Target, the iron-sulfur cluster assembly accessory protein of Liberibacter africanus: MPMIKITDAAAMQIKHILESNSDKKALRIAINGGGCSGFSYKFDLESERYDDDVVFEKDGAQIFIDKKSLPYLINSEVDFVDNFLSKSFQIRNPNAKSNCGCGTSFSI

Starting design, a 75-residue minibinder: SFAERLFARLGVTREEFYELAERAKRRNPELAEYISEAVEVFAPMLQLPDDDPDELHELVYRNMSRFIAMLRANQ

The site centres on target Leu70, Pro71 and Tyr72, in a helix, with Ile74, Met3 and Phe56 extending the nonpolar surface and Lys67 and Lys68 alongside. The binder meets it with helices 3 and 4 and the loop between them.

All structures and outcomes here are computed, not measured. Each candidate is compared with the parent sequence, the best design so far.

## Candidate 1

Binder Met45 rests on target Leu70, Pro71 and Ile74, and Leu59 on target Pro71, Tyr72 and Asn95; Arg66 grazes target Asn75. What is the expected affinity change for Met45Gln + Leu59Gly + Arg66Thr?

Prediction: A large decrease. No reliable binding pose emerges, plausibly because two central nonpolar side chains are lost and glycine weakens helix 4.

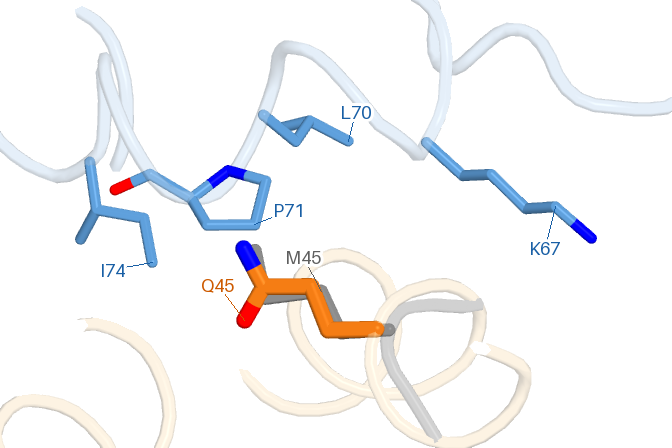
Met45Gln overlaid on the parent's pose near target Lys67, Leu70, Pro71 and Ile74, with the old side chain gray, the new orange and target residues blue. Each close-up shows one of several predicted models, with close polar atoms joined by dashes; the description keeps to bonds found in a majority of the models.

## Candidate 2

Binder Pro44, in helix 3, touches target Lys67. What verdict would you give Pro44Val for binding the target?

Prediction: Favourable; binding goes up. Val44 keeps that contact and adds target Val54 and Leu70, while binder Glu37 gains target Phe56. Valine probably covers this nonpolar patch better, and it restores the backbone NH that proline lacks. This becomes the parent sequence.

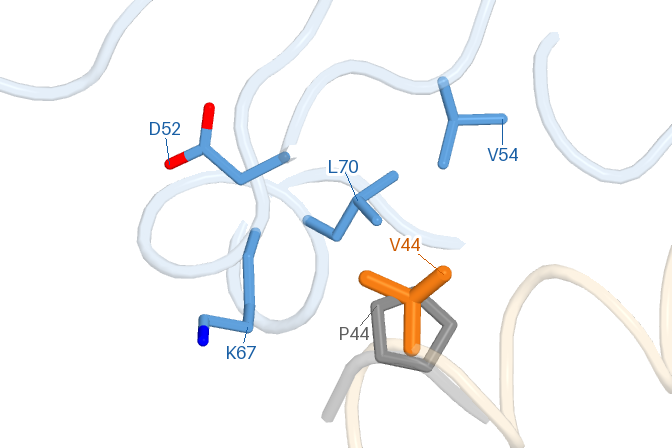
Pro44Val beside target Asp52, Val54, Lys67 and Leu70.

## Candidate 3

In helix 4, binder Leu59 contacts target Pro71, Tyr72, Asn95 and Ile108, Asn63 meets target Ile74, and Arg66 brushes target Asn75. Does Leu59Pro + Asn63Pro + Arg66Tyr hold on to the target more tightly?

Prediction: Seemingly not; its grip loosens sharply. The binder cannot be placed with confidence, and two prolines are likely to disrupt this helix.

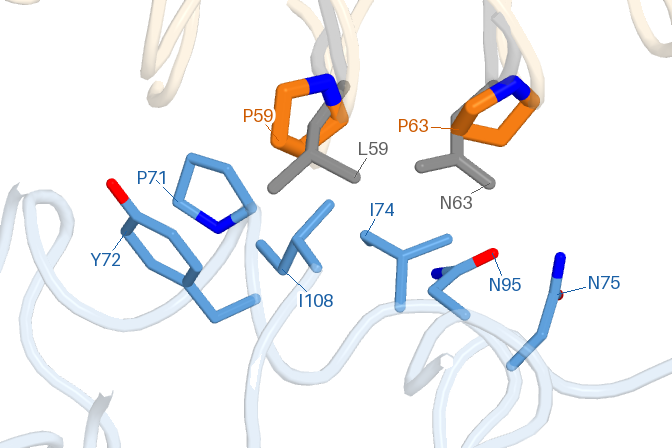
Leu59Pro + Asn63Pro near target Pro71, Tyr72 and Ile74.

## Candidate 4

Binder Ala38 touches target Met3, loop residue Leu48 lies against target Lys67 and Lys68, and Asn63 meets target Ile74. Should I expect Ala38Val + Leu48Asn + Asn63Phe to boost binding?

Prediction: No, expect little change. The pose shifts: Val38 and Phe63 both touch target Ile74, Asn48 disengages, and helix 3 trades contacts with target Phe56 for more with Pro71. Gains may offset losses, and the parent sequence stays.

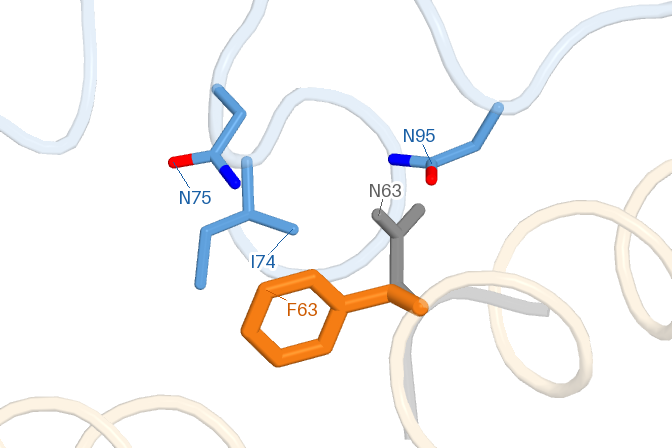
Asn63Phe near target Ile74, Asn75 and Asn95, with the old binder overlaid on the new pose.

## Candidate 5

Binder Tyr34 covers target Met1, Pro2 and Met3, Met45 spans target Leu70, Pro71 and Ile74, and Glu55 touches target Ile108. What is the expected affinity change for Tyr34Phe + Met45Gln + Glu55Arg?

Prediction: A large decrease. There is no dependable pose. Met45Gln, shared with candidate 1, is a suspect because it puts a polar amide on a nonpolar patch, but neither candidate isolates it.

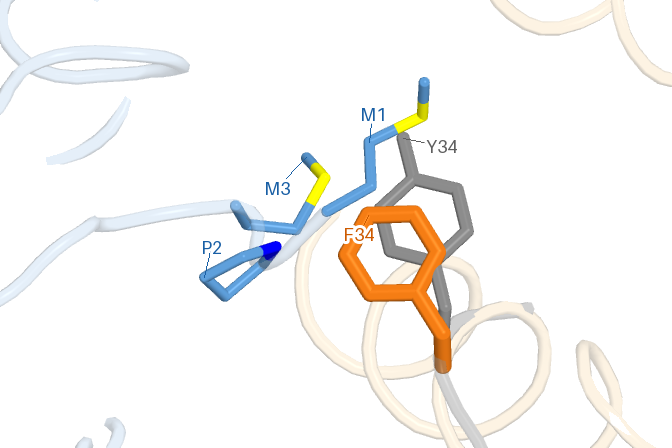
Tyr34Phe overlaid on the parent's pose beside target Met1, Pro2 and Met3.

## Candidate 6

Binder Val44 contacts target Val54, Lys67 and Leu70, Leu48 meets target Lys67 and Lys68, and Leu59 covers the patch around target Pro71 and Tyr72. What verdict would you give Val44Lys + Leu48Ile + Leu59Lys?

Prediction: Unfavourable; binding falls steeply. No convincing complex forms. The lysines may be costly to bury, and Lys44 could repel target Lys67.

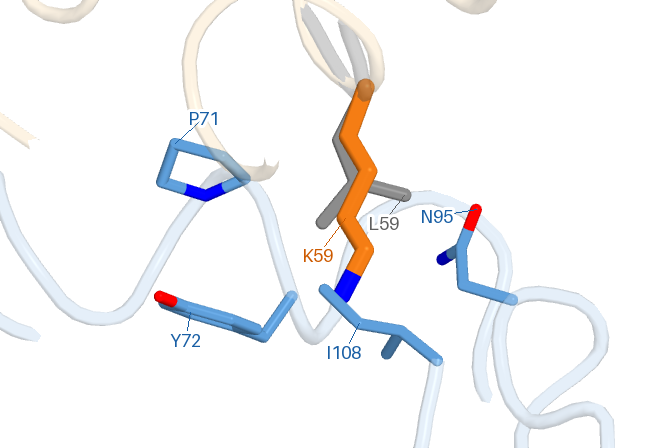
Leu59Lys overlaid on the parent's pose near target Pro71, Tyr72, Asn95 and Ile108.

## Candidate 7

In helix 4, binder Arg62 just reaches target Asn95, and Asn63 rests on target Ile74. Does Arg62Met + Asn63Gln hold on more tightly?

Prediction: Seemingly not; its grip stays similar. Met62 makes no lasting contact. Gln63 keeps target Ile74 and hydrogen-bonds to target Asn95 and the Pro71 backbone, perhaps merely replacing bonds to water. Neither substitution is kept.

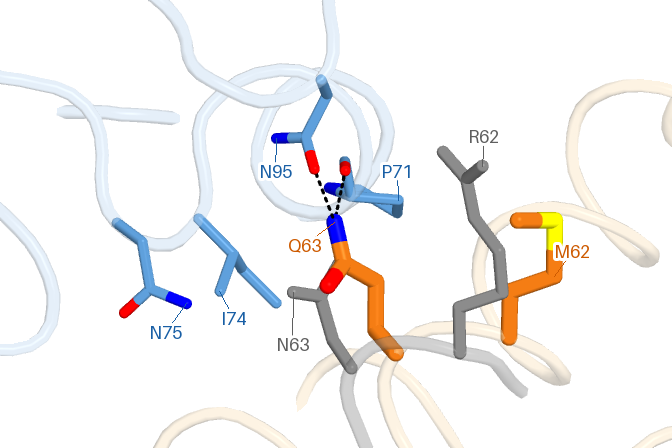
Arg62Met + Asn63Gln near target Pro71, Ile74, Asn75 and Asn95.

## Candidate 8

Binder Pro49, in the loop, grazes target Lys68, while Asp54 in helix 4 has no stable contact. Should I expect Pro49Asp + Asp54Glu to boost binding?

Prediction: Yes, a boost is likely. Neither new residue steadily touches the target, so their contacts do not explain it. Elsewhere, binder Val44 gains target Asp52 and binder Leu56 gains target Lys68. The loop may settle differently, or its added negative charge may suit the nearby target lysines. Both substitutions enter the parent sequence.

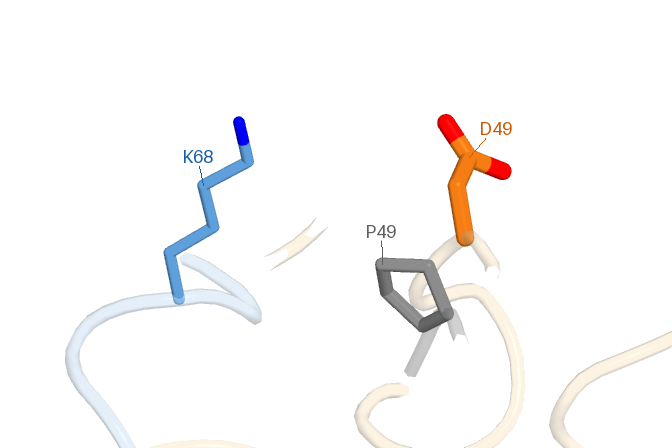
Pro49Asp beside target Lys68.

## Candidate 9

Binder Ser36 has no steady contact, Glu55 touches target Phe39 and Ile108, and Asn63 meets target Ile74 while now hydrogen-bonding to the target's Pro71 backbone. What is the expected affinity change for Ser36Asp + Glu55Ile + Asn63Glu?

Prediction: An increase. Asp36 stays free, Ile55 rests on target Ile108, and Glu63 keeps target Ile74 and hydrogen-bonds to target Asn75. Binder Arg62 also bonds to target Asn95, and Phe42 gains target Met3. A better nonpolar match and rearranged hydrogen bonds may both help. All three substitutions carry forward.

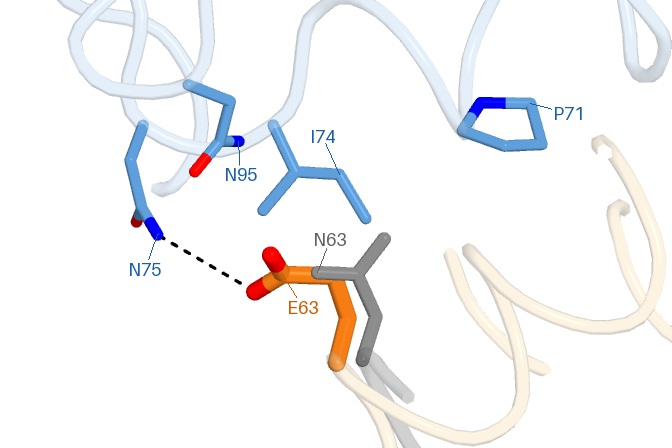
Asn63Glu near target Pro71, Ile74, Asn75 and Asn95.

## Candidate 10

Binder Tyr34 covers the target's first three residues. Glu37 touches target Phe56 and Met3, hydrogen-bonding to the latter's backbone, and Glu63 engages target Ile74 and Asn75. What verdict would you give Tyr34Lys + Glu37Asp + Glu63Leu?

Prediction: Unfavourable; binding goes down. Lys34 only brushes target Met1, the shorter Asp37 loses contact, and Leu63 touches target Pro71 and Ile74 without the hydrogen bond. Binder Glu40 also loses its salt bridge to target Arg49. Fewer polar links and thinner packing around target Met3 are likely causes.

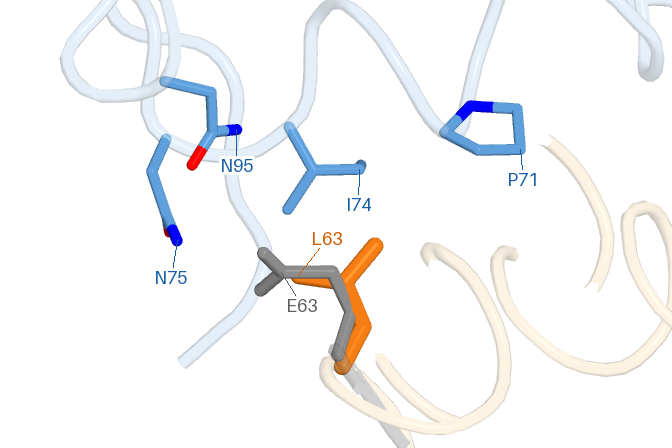
Glu63Leu near target Pro71, Ile74, Asn75 and Asn95.

## Candidate 11

Binder Glu40 pairs with target Arg49, and Leu59 lies on target Pro71 and Tyr72. Does Glu40Tyr + Leu59Ala hold on more tightly?

Prediction: Seemingly not; its grip loosens. Tyr40 exchanges the salt bridge for contact with target Val54, while the small Ala59 reaches only target Pro71. Either loss could be responsible.

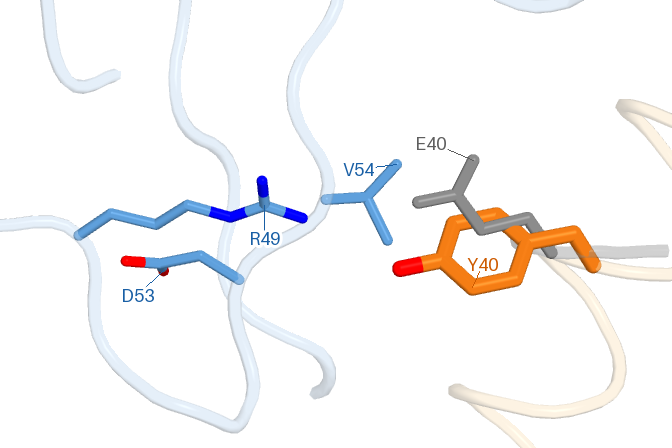
Glu40Tyr beside target Arg49, Asp53 and Val54.

## Candidate 12

Binder Tyr34 spans target Met1 to Met3, and Leu56, in helix 4, contacts target Lys68, Pro71 and Tyr72. Should I expect Tyr34Leu + Leu56Met to boost binding?

Prediction: No, expect no real change. Leu34 touches only target Met1, while Met56 keeps the same partners, apparently an adequate nonpolar stand-in. The parent sequence remains.

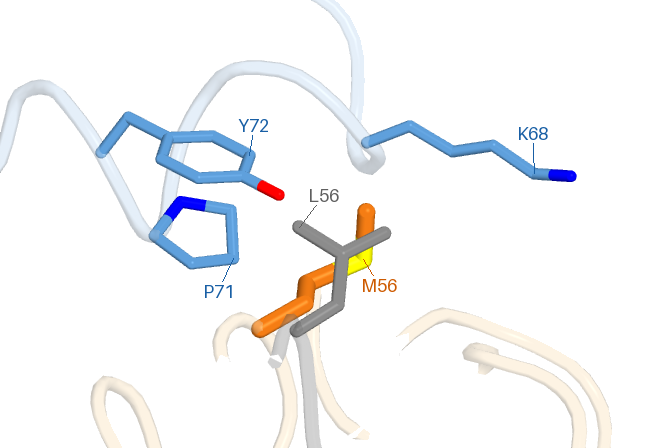
Leu56Met against target Lys68, Pro71 and Tyr72.

## Candidate 13

Binder Tyr34, in helix 3, again starts against target Met1, Pro2 and Met3. What is the expected affinity change for Tyr34Met alone?

Prediction: None to speak of. Met34 retains only target Met1, suggesting that the ring's other contacts add little. The substitution is not kept.

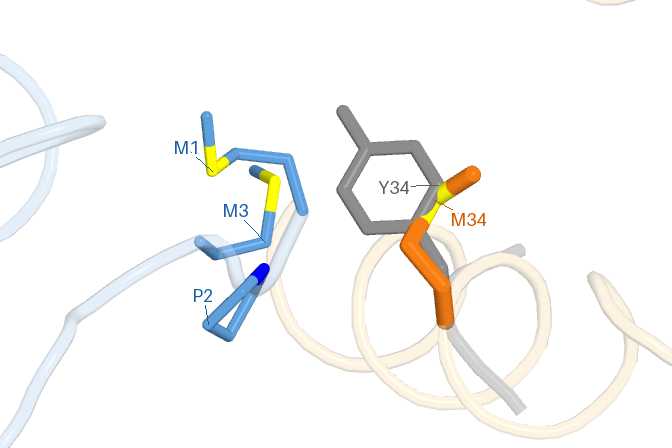
Tyr34Met beside target Met1, Pro2 and Met3.

## Candidate 14

Binder Phe42 rests on target Met3 and Val60 on target Pro71, while Arg66 skims target Asn75 and Asn95. What verdict would you give Phe42Met + Val60Ile + Arg66Lys?

Prediction: Unfavourable; binding goes down. Met42 scarcely reaches target Met3, Ile60 keeps target Pro71, and Lys66 grazes target Asn75. Losing the ring may loosen packing, or the larger isoleucine may crowd its neighbours.

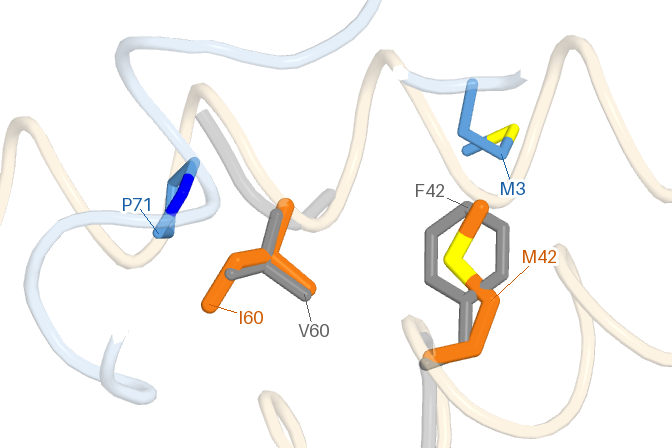
Phe42Met + Val60Ile near target Met3 and Pro71.

## Candidate 15

Binder Tyr34 covers target Met1 to Met3, Phe42 touches target Met3, and Leu59 meets target Pro71 and Tyr72. Does Tyr34Arg + Phe42Val + Leu59Glu hold on more tightly?

Prediction: Seemingly not; its grip loosens greatly. No trustworthy pose remains. A charge at binder position 59 probably suits the nonpolar surface poorly, and shrinking Phe42 may leave a gap.

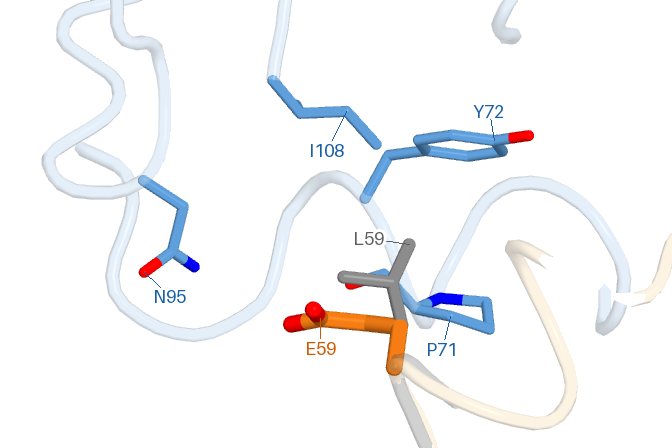
Leu59Glu overlaid on the parent's pose near target Pro71, Tyr72, Asn95 and Ile108.

## Candidate 16

Binder Val41 sits among target Met3, Phe56 and Leu70, Phe42 touches target Met3, and Leu56 contacts target Lys68, Pro71 and Tyr72. Should I expect Val41Ile + Phe42Trp + Leu56Phe to boost binding?

Prediction: No, expect a steep decline. The binder finds no credible placement. All three side chains stay nonpolar but grow, so overcrowding is a reasonable inference.

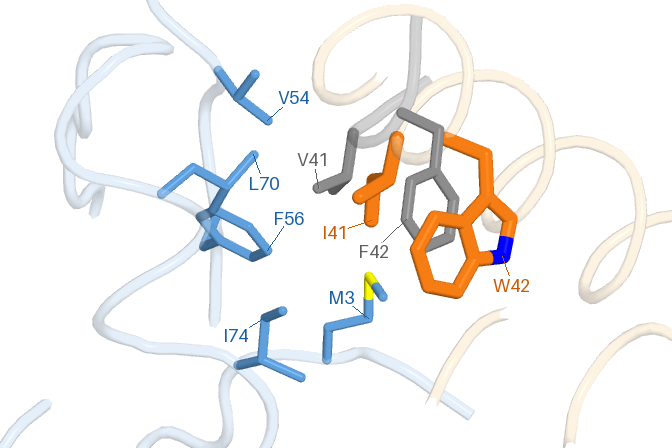
Val41Ile + Phe42Trp near target Met3, Val54, Phe56, Leu70 and Ile74.

## What the target wants

The best design, predicted to bind far better than the start, carries Ser36Asp + Pro44Val + Pro49Asp + Asp54Glu + Glu55Ile + Asn63Glu: SFAERLFARLGVTREEFYELAERAKRRNPELAEYIDEAVEVFAVMLQLDDDDPEILHELVYREMSRFIAMLRANQ

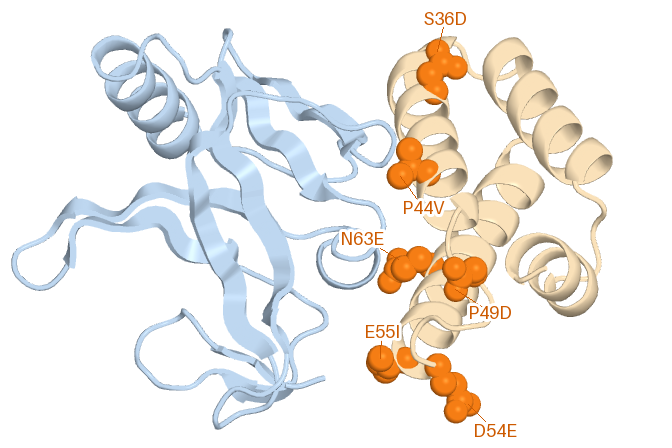
The final complex, with the target pale blue, the binder pale orange and side chains that differ from the start as orange spheres.

The predictions favour a closely fitted nonpolar centre. Binder Val41, Phe42, Val44 and Met45 cover target Met3, Val54, Phe56, Leu70 and Ile74, while binder Leu56, Leu59 and Val60 surround target Pro71. Only Pro44Val shows its benefit in isolation.

Around that centre, they favour keeping binder Glu37, Glu40 and Asp52 paired with the target's Met3 backbone, Arg49 and Lys68, respectively. Binder Asp49, Ile55 and Glu63 each arrive within a favourable combination. Binder position 34 tolerates leucine or methionine, and position 56 methionine.

Judging from combined substitutions, the predictions disfavour prolines within helix 4, polar or charged side chains at binder positions 44, 45 and 59, shrinking Phe42 or Leu59, and enlarging several central residues at once.